Designing a nanobody against a SnoaL-like domain-containing protein

A proline on a helix marks the site that this nanobody (VHH) faces on its target, a SnoaL-like domain-containing protein from Pseudonocardiaceae. All structures here are models, and every verdict of better or poorer comes from computation, not from measured affinity.

Target, possibly one domain of the protein: MQTTVHRLYAALAAGDVPAAAAVLRPDAVLHVPGTHPLAGEHAGIPAILEFLSATRARSDAGERIDVLDVLDGRDHVAVYCRVRAERGPATLDNPTVHLLRLEDDRVAEIWFHNREQAPVDAFWSGR

Starting nanobody: QVQLQESGGGLVQAGGSLRLSCAKSGRTFDIVLMGWFRQAPGKEREFVAAILWDSGSTNYADSVKGRFTILRDKGMNTAYLQMNSLEPEDTAVYYCAALLYIESDDDFEYFWGQGTQVTVSS

Folding the sequences together gives this model.
Amino acid sequence: MQTTVHRLYAALAAGDVPAAAAVLRPDAVLHVPGTHPLAGEHAGIPAILEFLSATRARSDAGERIDVLDVLDGRDHVAVYCRVRAERGPATLDNPTVHLLRLEDDRVAEIWFHNREQAPVDAFWSGR
Amino acid sequence: QVQLQESGGGLVQAGGSLRLSCAKSGRTFDIVLMGWFRQAPGKEREFVAAILWDSGSTNYADSVKGRFTILRDKGMNTAYLQMNSLEPEDTAVYYCAALLYIESDDDFEYFWGQGTQVTVSS
């Protein structure tokens, strides 16, 4: 397992935003699919951190990520996981693959490849 | 060249309150976030709270949610940690940290304060 990827997901599980920032390249880009307000390209460490904070602002406790498998490639790591979140009675349970490109032992790019995009859009667009 | 001046620690009884402050001085690098970590004797340093400098968005460790509040004053380059309902388990050295953008390196670097002791007596 890629140590950088393990550190990232451990930091996310702990809500440790500073630790998450430590494993990103300064020019890292997060690509979030969909039509919801958090979708789009988040370029650079500050923008990625604001995305993480926005998920916490739009849910009871942010996202909980259950990592199911980590698939190491040459330059990429695929993280098969389930992303869950709640907002009162509204729930998200999103089977997804996070594709990470690594550079110099830090995360350079991230893509979310969601099993079903419509529920993700509905959850993050709601109140 | 960058200094984080911490203050506000001390001894307090359980149920009491303290307010820590951390002022950044020196080089004018952009602040991305400021936060606190703590380390009790014989334990690993743990995350307490952080605030994103531009938006003011906050994150907290589960153990302090609802009791601690992190605030910032952008004009003074200062973060504050208001600690209420203190418990003996909060006893630790509290370290201020700042993540700064270092333009010359096009990279980000953490800077740490020297730490301030917080002791909560039962």
């Amino acid at each position: 397992m890629q140590t950088t990827v393990h550190r990232l997901y451990a930091a996310l599980a702990a809500g440790d935003v500073p630790a998450a920032a430590a494993v990103l390249r300064p020019d890292a880009v997060l690509h979030v699919p969909g039509t919801h307000p958090l979708a789009g390209e988040h370029a650079g460490i500050p923008a990625i951190l604001e995305f993480l904070s926005a998920t916490r602002a739009r849910s009871d406790a942010g996202e909980r990520i259950d990592v199911l498998d980590v698939l190491d490639g040459r330059d990429h790591v695929a993280v098969y996981c389930r992303v869950r979140a709640e907002r009162g009675p509204a729930t998200l349970d999103n089977p997804t693959v996070h594709l990470l490109r690594l550079e110099d032992d830090r995360v350079a790019e991230i893509w979310f490849h969601n099993r079903e995009q419509a529920p993700v859009d509905a959850f993050w667009s709601g109140r | 060249q960058v200094q984080l001046q911490e203050s506000g620690g001390g001894l307090v009884q359980a149920g009491g309150s303290l307010r820590l402050s951390c002022a950044k001085s020196g080089r004018t690098f952009d602040i991305v976030l400021m936060g606190w970590f703590r380390q009790a004797p014989g334990k690993e340093r743990e995350f307490v709270a952080a605030i994103l400098w531009d938006s003011g968005s906050t994150n907290y460790a589960d153990s302090v949610k609802g009791r601690f509040t992190i605030l910032r004053d952008k004009g003074m380059n200062t973060a504050y940690l208001q600690m209420n309902s203190l418990e003996p388990e909060d006893t630790a050295v509290y370290y201020c940290a700042a993540l700064l953008y270092i333009e010359s390196d096009d990279d980000f670097e953490y800077f740490w304060g020297q730490g301030t002791q917080v002791t909560v007596s039962s």

Residues are numbered sequentially along each chain, not by an antibody scheme. The proline, Pro18, initially lies against the nanobody's Leu33, Phe37, Phe47, Ala50 and Tyr110. A second target helix presents Ile45, Pro46, Leu49 and Glu50, while Pro26 and Arg106 of the target meet CDR3. Every edit is to the nanobody, and each mutant is compared with the parent, the best design so far.

1. F108W, in CDR3, gives a much poorer predicted binder. Phenylalanine rests on the target's Pro26, Ile45 and Pro46, whereas tryptophan loses Pro46. The larger ring may fit badly, and a new hydrogen bond from the nanobody's Ser57 to target Glu50 does not compensate.

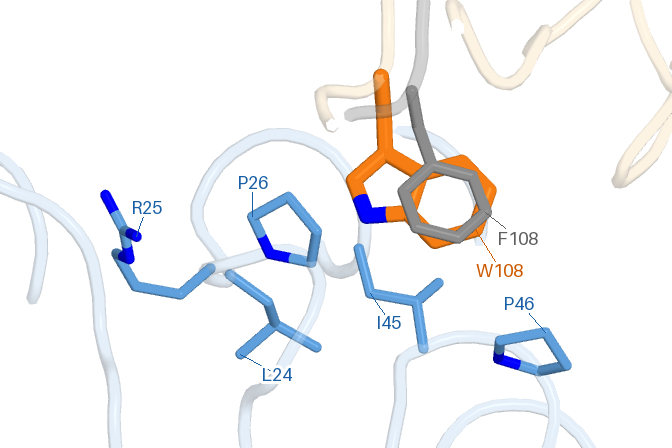
F108W near target Pro26, Ile45 and Pro46, with the old side chain gray, the new one orange and the target's residues blue. Throughout, dashed lines are the polar contacts of just the one model drawn; the text counts only contacts that most of the models share.

2. With Y110V, also in CDR3, the mutant is a poorer predicted binder. Valine still touches the target's Pro18 but cannot supply tyrosine's hydrogen bond to its backbone. The nanobody's Leu33, Phe47 and Ala50 also lose Pro18, suggesting a disturbed fit around the proline.

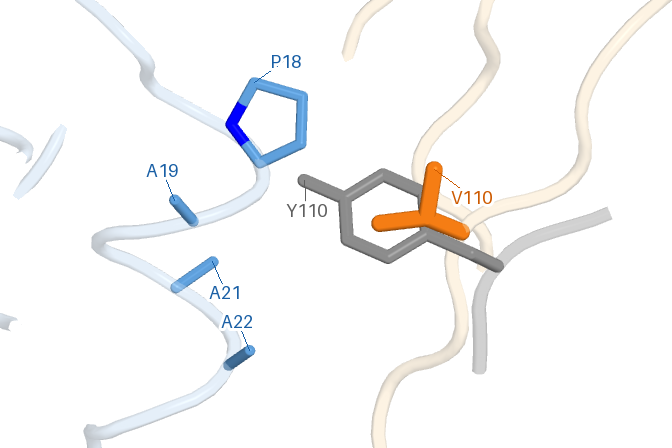
Y110V beside target Pro18 and Ala22.

3. N59F, in CDR2, yields a better predicted binder and becomes the parent. Asparagine reaches only the target's Val17, while phenylalanine adds its Leu52, Ser53 and Arg56. The ring probably helps by covering nonpolar surface across both helices.

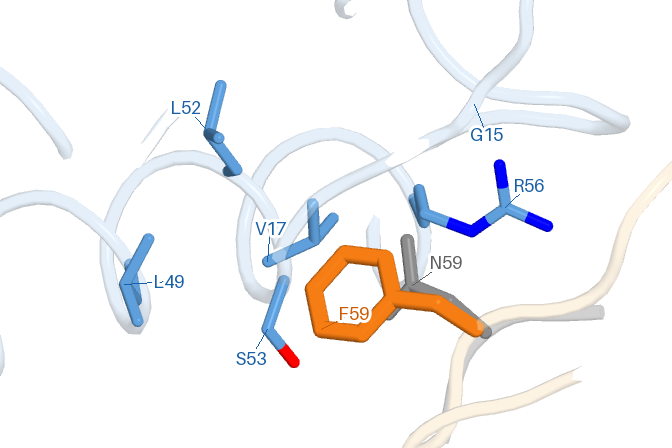
N59F with target Val17, Leu52, Ser53 and Arg56.

4. Combining F59M in CDR2 with D107N and F108Y in CDR3 makes a much poorer predicted binder. Methionine loses the target's Leu52. Neutral Asn107 trades a salt bridge with target Arg106 for a hydrogen bond and leaves Pro26, while Tyr108 keeps phenylalanine's contacts. No single edit can be blamed.

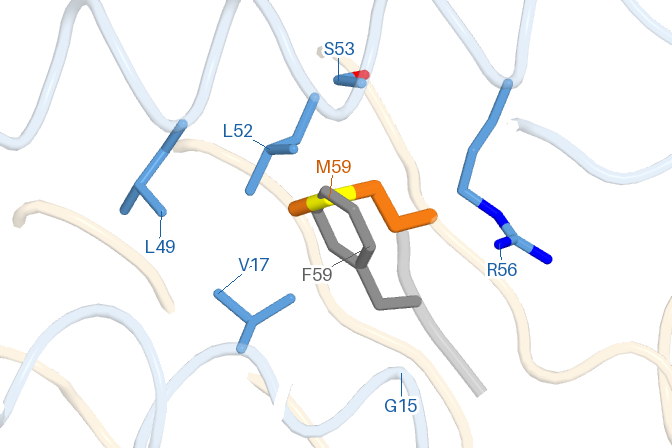
F59M with target Val17, Leu52 and Arg56.

5. L52I and D54S in CDR2, together with F108N, produce a better predicted binder, and all three pass into the parent. Ile52 adds the target's Pro46 to leucine's contacts with Leu49 and Glu50. Ser54 grazes Pro46, where aspartate had no steady partner, and Asn108 retains only Pro26. The nanobody's Val32, Phe59 and Tyr101 gain target Ile45, Leu49 and Pro26, respectively. The interface may have settled more closely, but the credit cannot be divided.

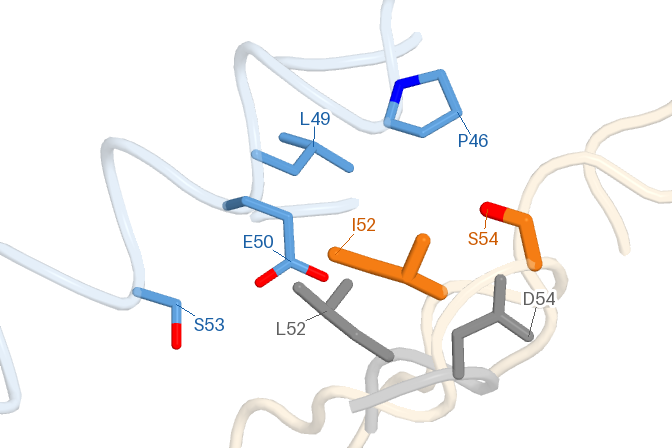
L52I and D54S near target Pro46, Leu49 and Glu50.

6. The reversion F59N is a much poorer predicted binder. Asparagine keeps the target's Val17 but gives up its Leu49, Leu52, Ser53 and Arg56, supporting the idea that the ring's broad coverage matters.

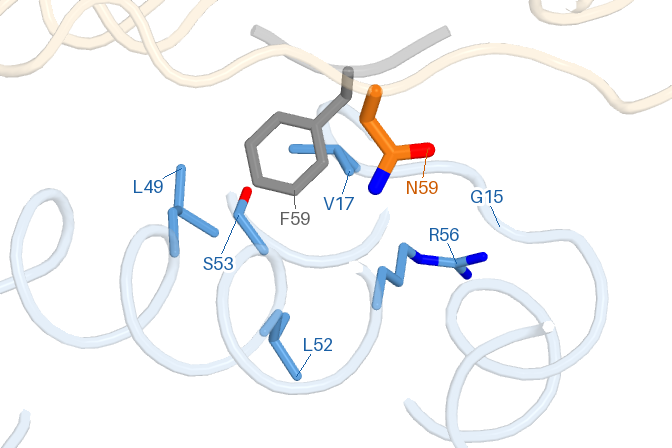
F59N with target Val17, Leu49, Leu52 and Arg56.

7. A much poorer predicted binder results from S54Y. Serine's light touch on target Pro46 disappears, and tyrosine finds no lasting partner. So small a change in contacts does not explain so large a drop.

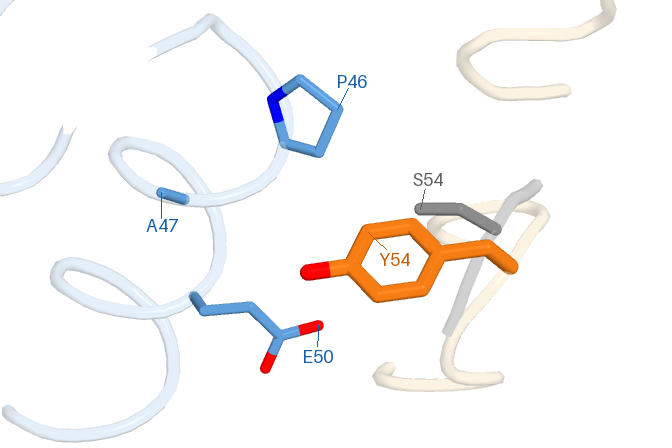
S54Y near target Pro46 and Glu50.

8. N108G leaves the nanobody a much poorer predicted binder. Without a side chain, the position loses target Pro26 and only brushes Ala22 and Arg106. The nanobody's Ile52 and Phe59 also lose Pro46 and Leu49, respectively, so glycine's flexibility may unsettle more than its own loop.

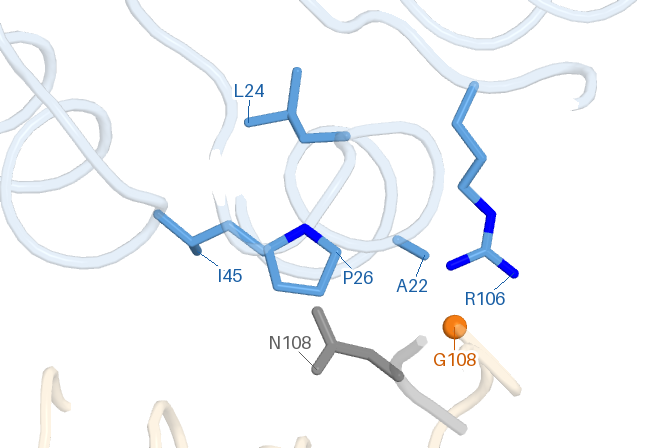
N108G with target Ala22, Pro26 and Arg106.

9. F59H also makes a much poorer predicted binder. Histidine keeps the target's Val17 and forms hydrogen bonds to Ser53 and Arg56, but loses both Leu49 and Leu52. Polar bonds from a smaller ring apparently cannot replace that hydrophobic packing.

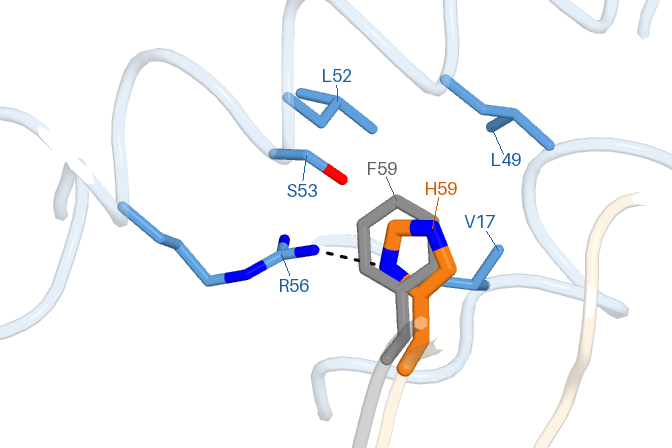
F59H with target Leu49, Leu52, Ser53 and Arg56.

10. The I52P mutant is a poorer predicted binder. Of isoleucine's target partners, Pro46, Leu49 and Glu50, proline retains only Leu49, which the nanobody's Phe59 now loses. Its short, constrained ring probably cannot span this face of the helix.

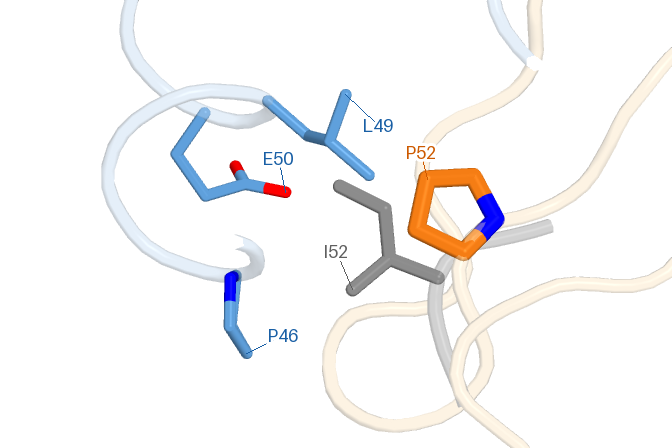
I52P facing target Pro46, Leu49 and Glu50.

11. S57D, in CDR2, gives a poorer predicted binder. Serine's hydrogen bond to the target's Glu50 gives way to a negative charge beside that glutamate. Repulsion is the likely cost, and the nanobody's Ile52 loses Glu50 too.

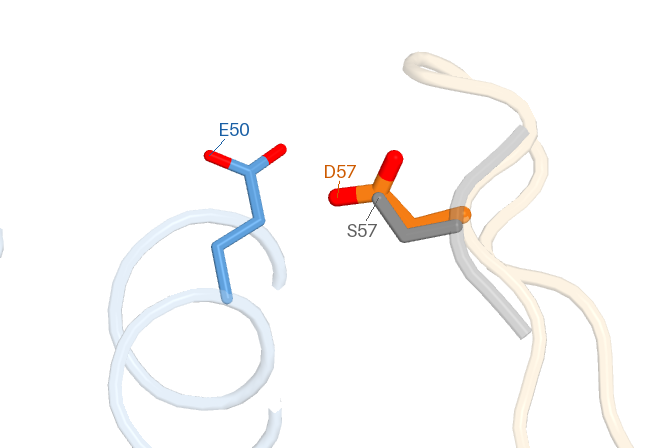
S57D beside target Glu50.

12. Together, I52H and S55G in CDR2 and N108H in CDR3 yield a much poorer predicted binder. His52 keeps isoleucine's partners and adds a hydrogen bond to target Glu50, while Gly55 loses serine's bond to it. His108 adds target Ile45 to Pro26, but the nanobody's Val32 loses Ile45. These exchanges identify no single cause.

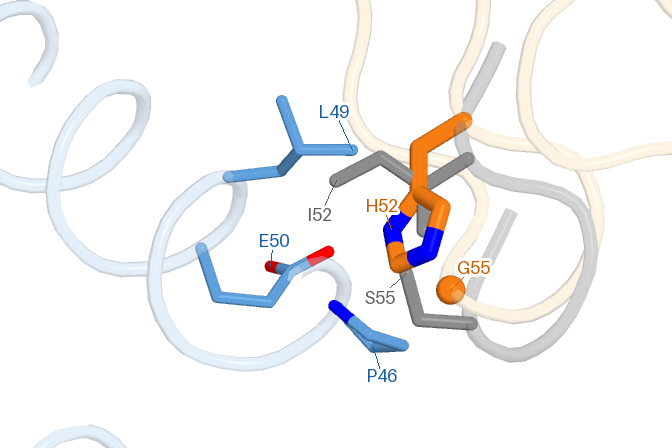
I52H and S55G near target Pro46, Leu49 and Glu50.

13. With L99H, in CDR3, the result is a poorer predicted binder. Histidine keeps leucine's contact with target Ala21 and adds Ala22, but a polar ring may suit these methyl groups badly. Elsewhere, the nanobody's Asp106 loses a salt bridge to target Arg25, and its Ile52 and Tyr110 lose Pro46 and Ala22, respectively.

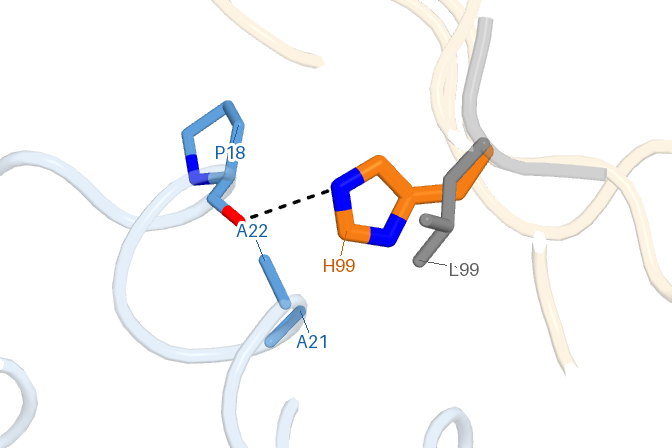
L99H with target Ala21 and Ala22.

14. S57T is a better predicted binder and takes over as parent. Threonine preserves serine's hydrogen bond to the target's Glu50 and also packs against it. The extra methyl group plausibly adds contact without sacrificing the hydroxyl.

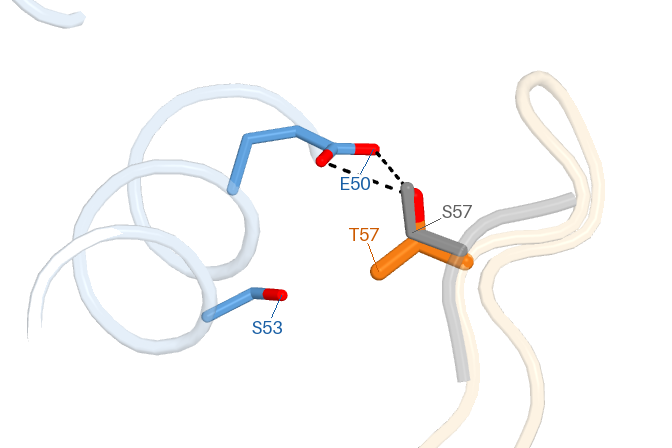
S57T with target Glu50 and Ser53.

15. Y110R is a comparable predicted binder, so the parent stays. Tyrosine's packing on target Pro18 and Ala22 and its bond to the Pro18 backbone give way to glancing contacts with Asp16, Pro18 and Ala19. Gains elsewhere may offset this, including a hydrogen bond from the nanobody's Asn108 to the backbone of target Leu24.

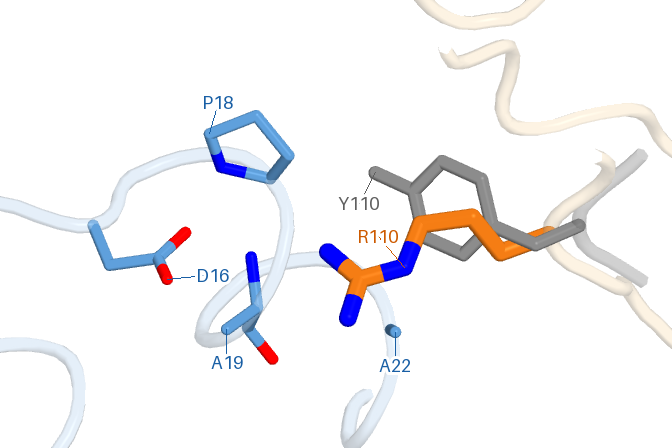
Y110R near target Asp16, Pro18 and Ala22.

16. F59N, now alongside Thr57, again gives a much poorer predicted binder. Asparagine touches the target's Val17 and hydrogen-bonds to Ser53, but loses Leu49, Leu52 and Arg56. As with histidine, a polar bond seems a weak substitute for phenylalanine's packing.

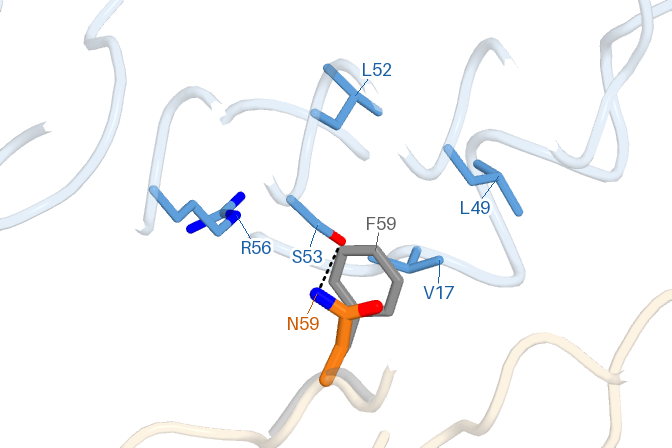
F59N with target Val17, Leu49, Leu52 and Ser53.

17. Y110L makes a better predicted binder and is kept. Leucine only skims target Pro18, giving up tyrosine's hydrogen bond and its contact with Ala22. The nanobody's Leu99 gains target Ala22 and Ile45, and its Phe37 gains Asp16, although its Asp106 loses the salt bridge to Arg25. The benefit may lie in how the neighbors settle. Simply removing the ring is no explanation, since valine did worse in an earlier parent and arginine brought no gain.

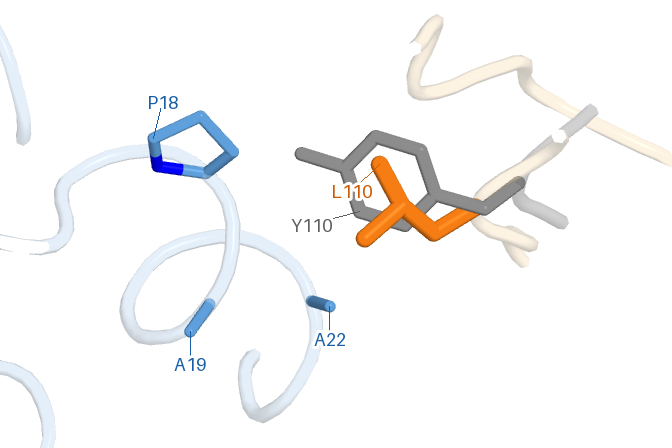
Y110L beside target Pro18 and Ala22.

This last mutant is the best design overall and a much better predicted binder than the start, with a confidently modelled interface. It carries L52I, D54S, S57T, N59F, F108N and Y110L.

Final nanobody: QVQLQESGGGLVQAGGSLRLSCAKSGRTFDIVLMGWFRQAPGKEREFVAAIIWSSGTTFYADSVKGRFTILRDKGMNTAYLQMNSLEPEDTAVYYCAALLYIESDDDNELFWGQGTQVTVSS

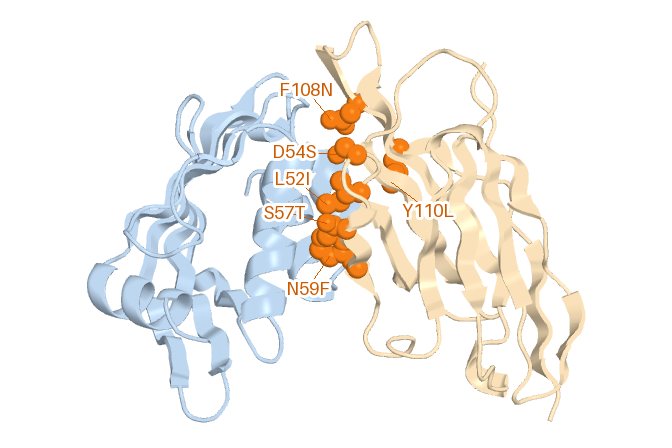
The whole final complex, with the target pale blue, the nanobody pale orange and side chains that differ from the start as orange spheres.

The predictions favor hydrophobic coverage of both helices. The clearest preference is for phenylalanine at nanobody position 59, spanning the target's Val17, Leu49, Leu52, Ser53 and Arg56. Ile52 of the nanobody covers target Pro46, Leu49 and Glu50, and its Leu99 covers Ala21, Ala22 and Ile45. The nanobody's Leu33, Phe37, Phe47 and Ala50, never edited, surround target Pro18, with leucine the favored neighbor at 110.

The polar contacts are more local. Target Glu50 is served by hydroxyl groups at nanobody positions 55 and 57, preferably threonine at 57. Target Arg106 pairs with the nanobody's Asp107 and hydrogen-bonds to its Asn108, which also touches Pro26 and bonds to the Leu24 backbone. The predictions argue against asparagine or histidine at 59, negative charge at 57, proline at 52, tyrosine at 54, histidine at 99, valine at 110, and either tryptophan or glycine at 108.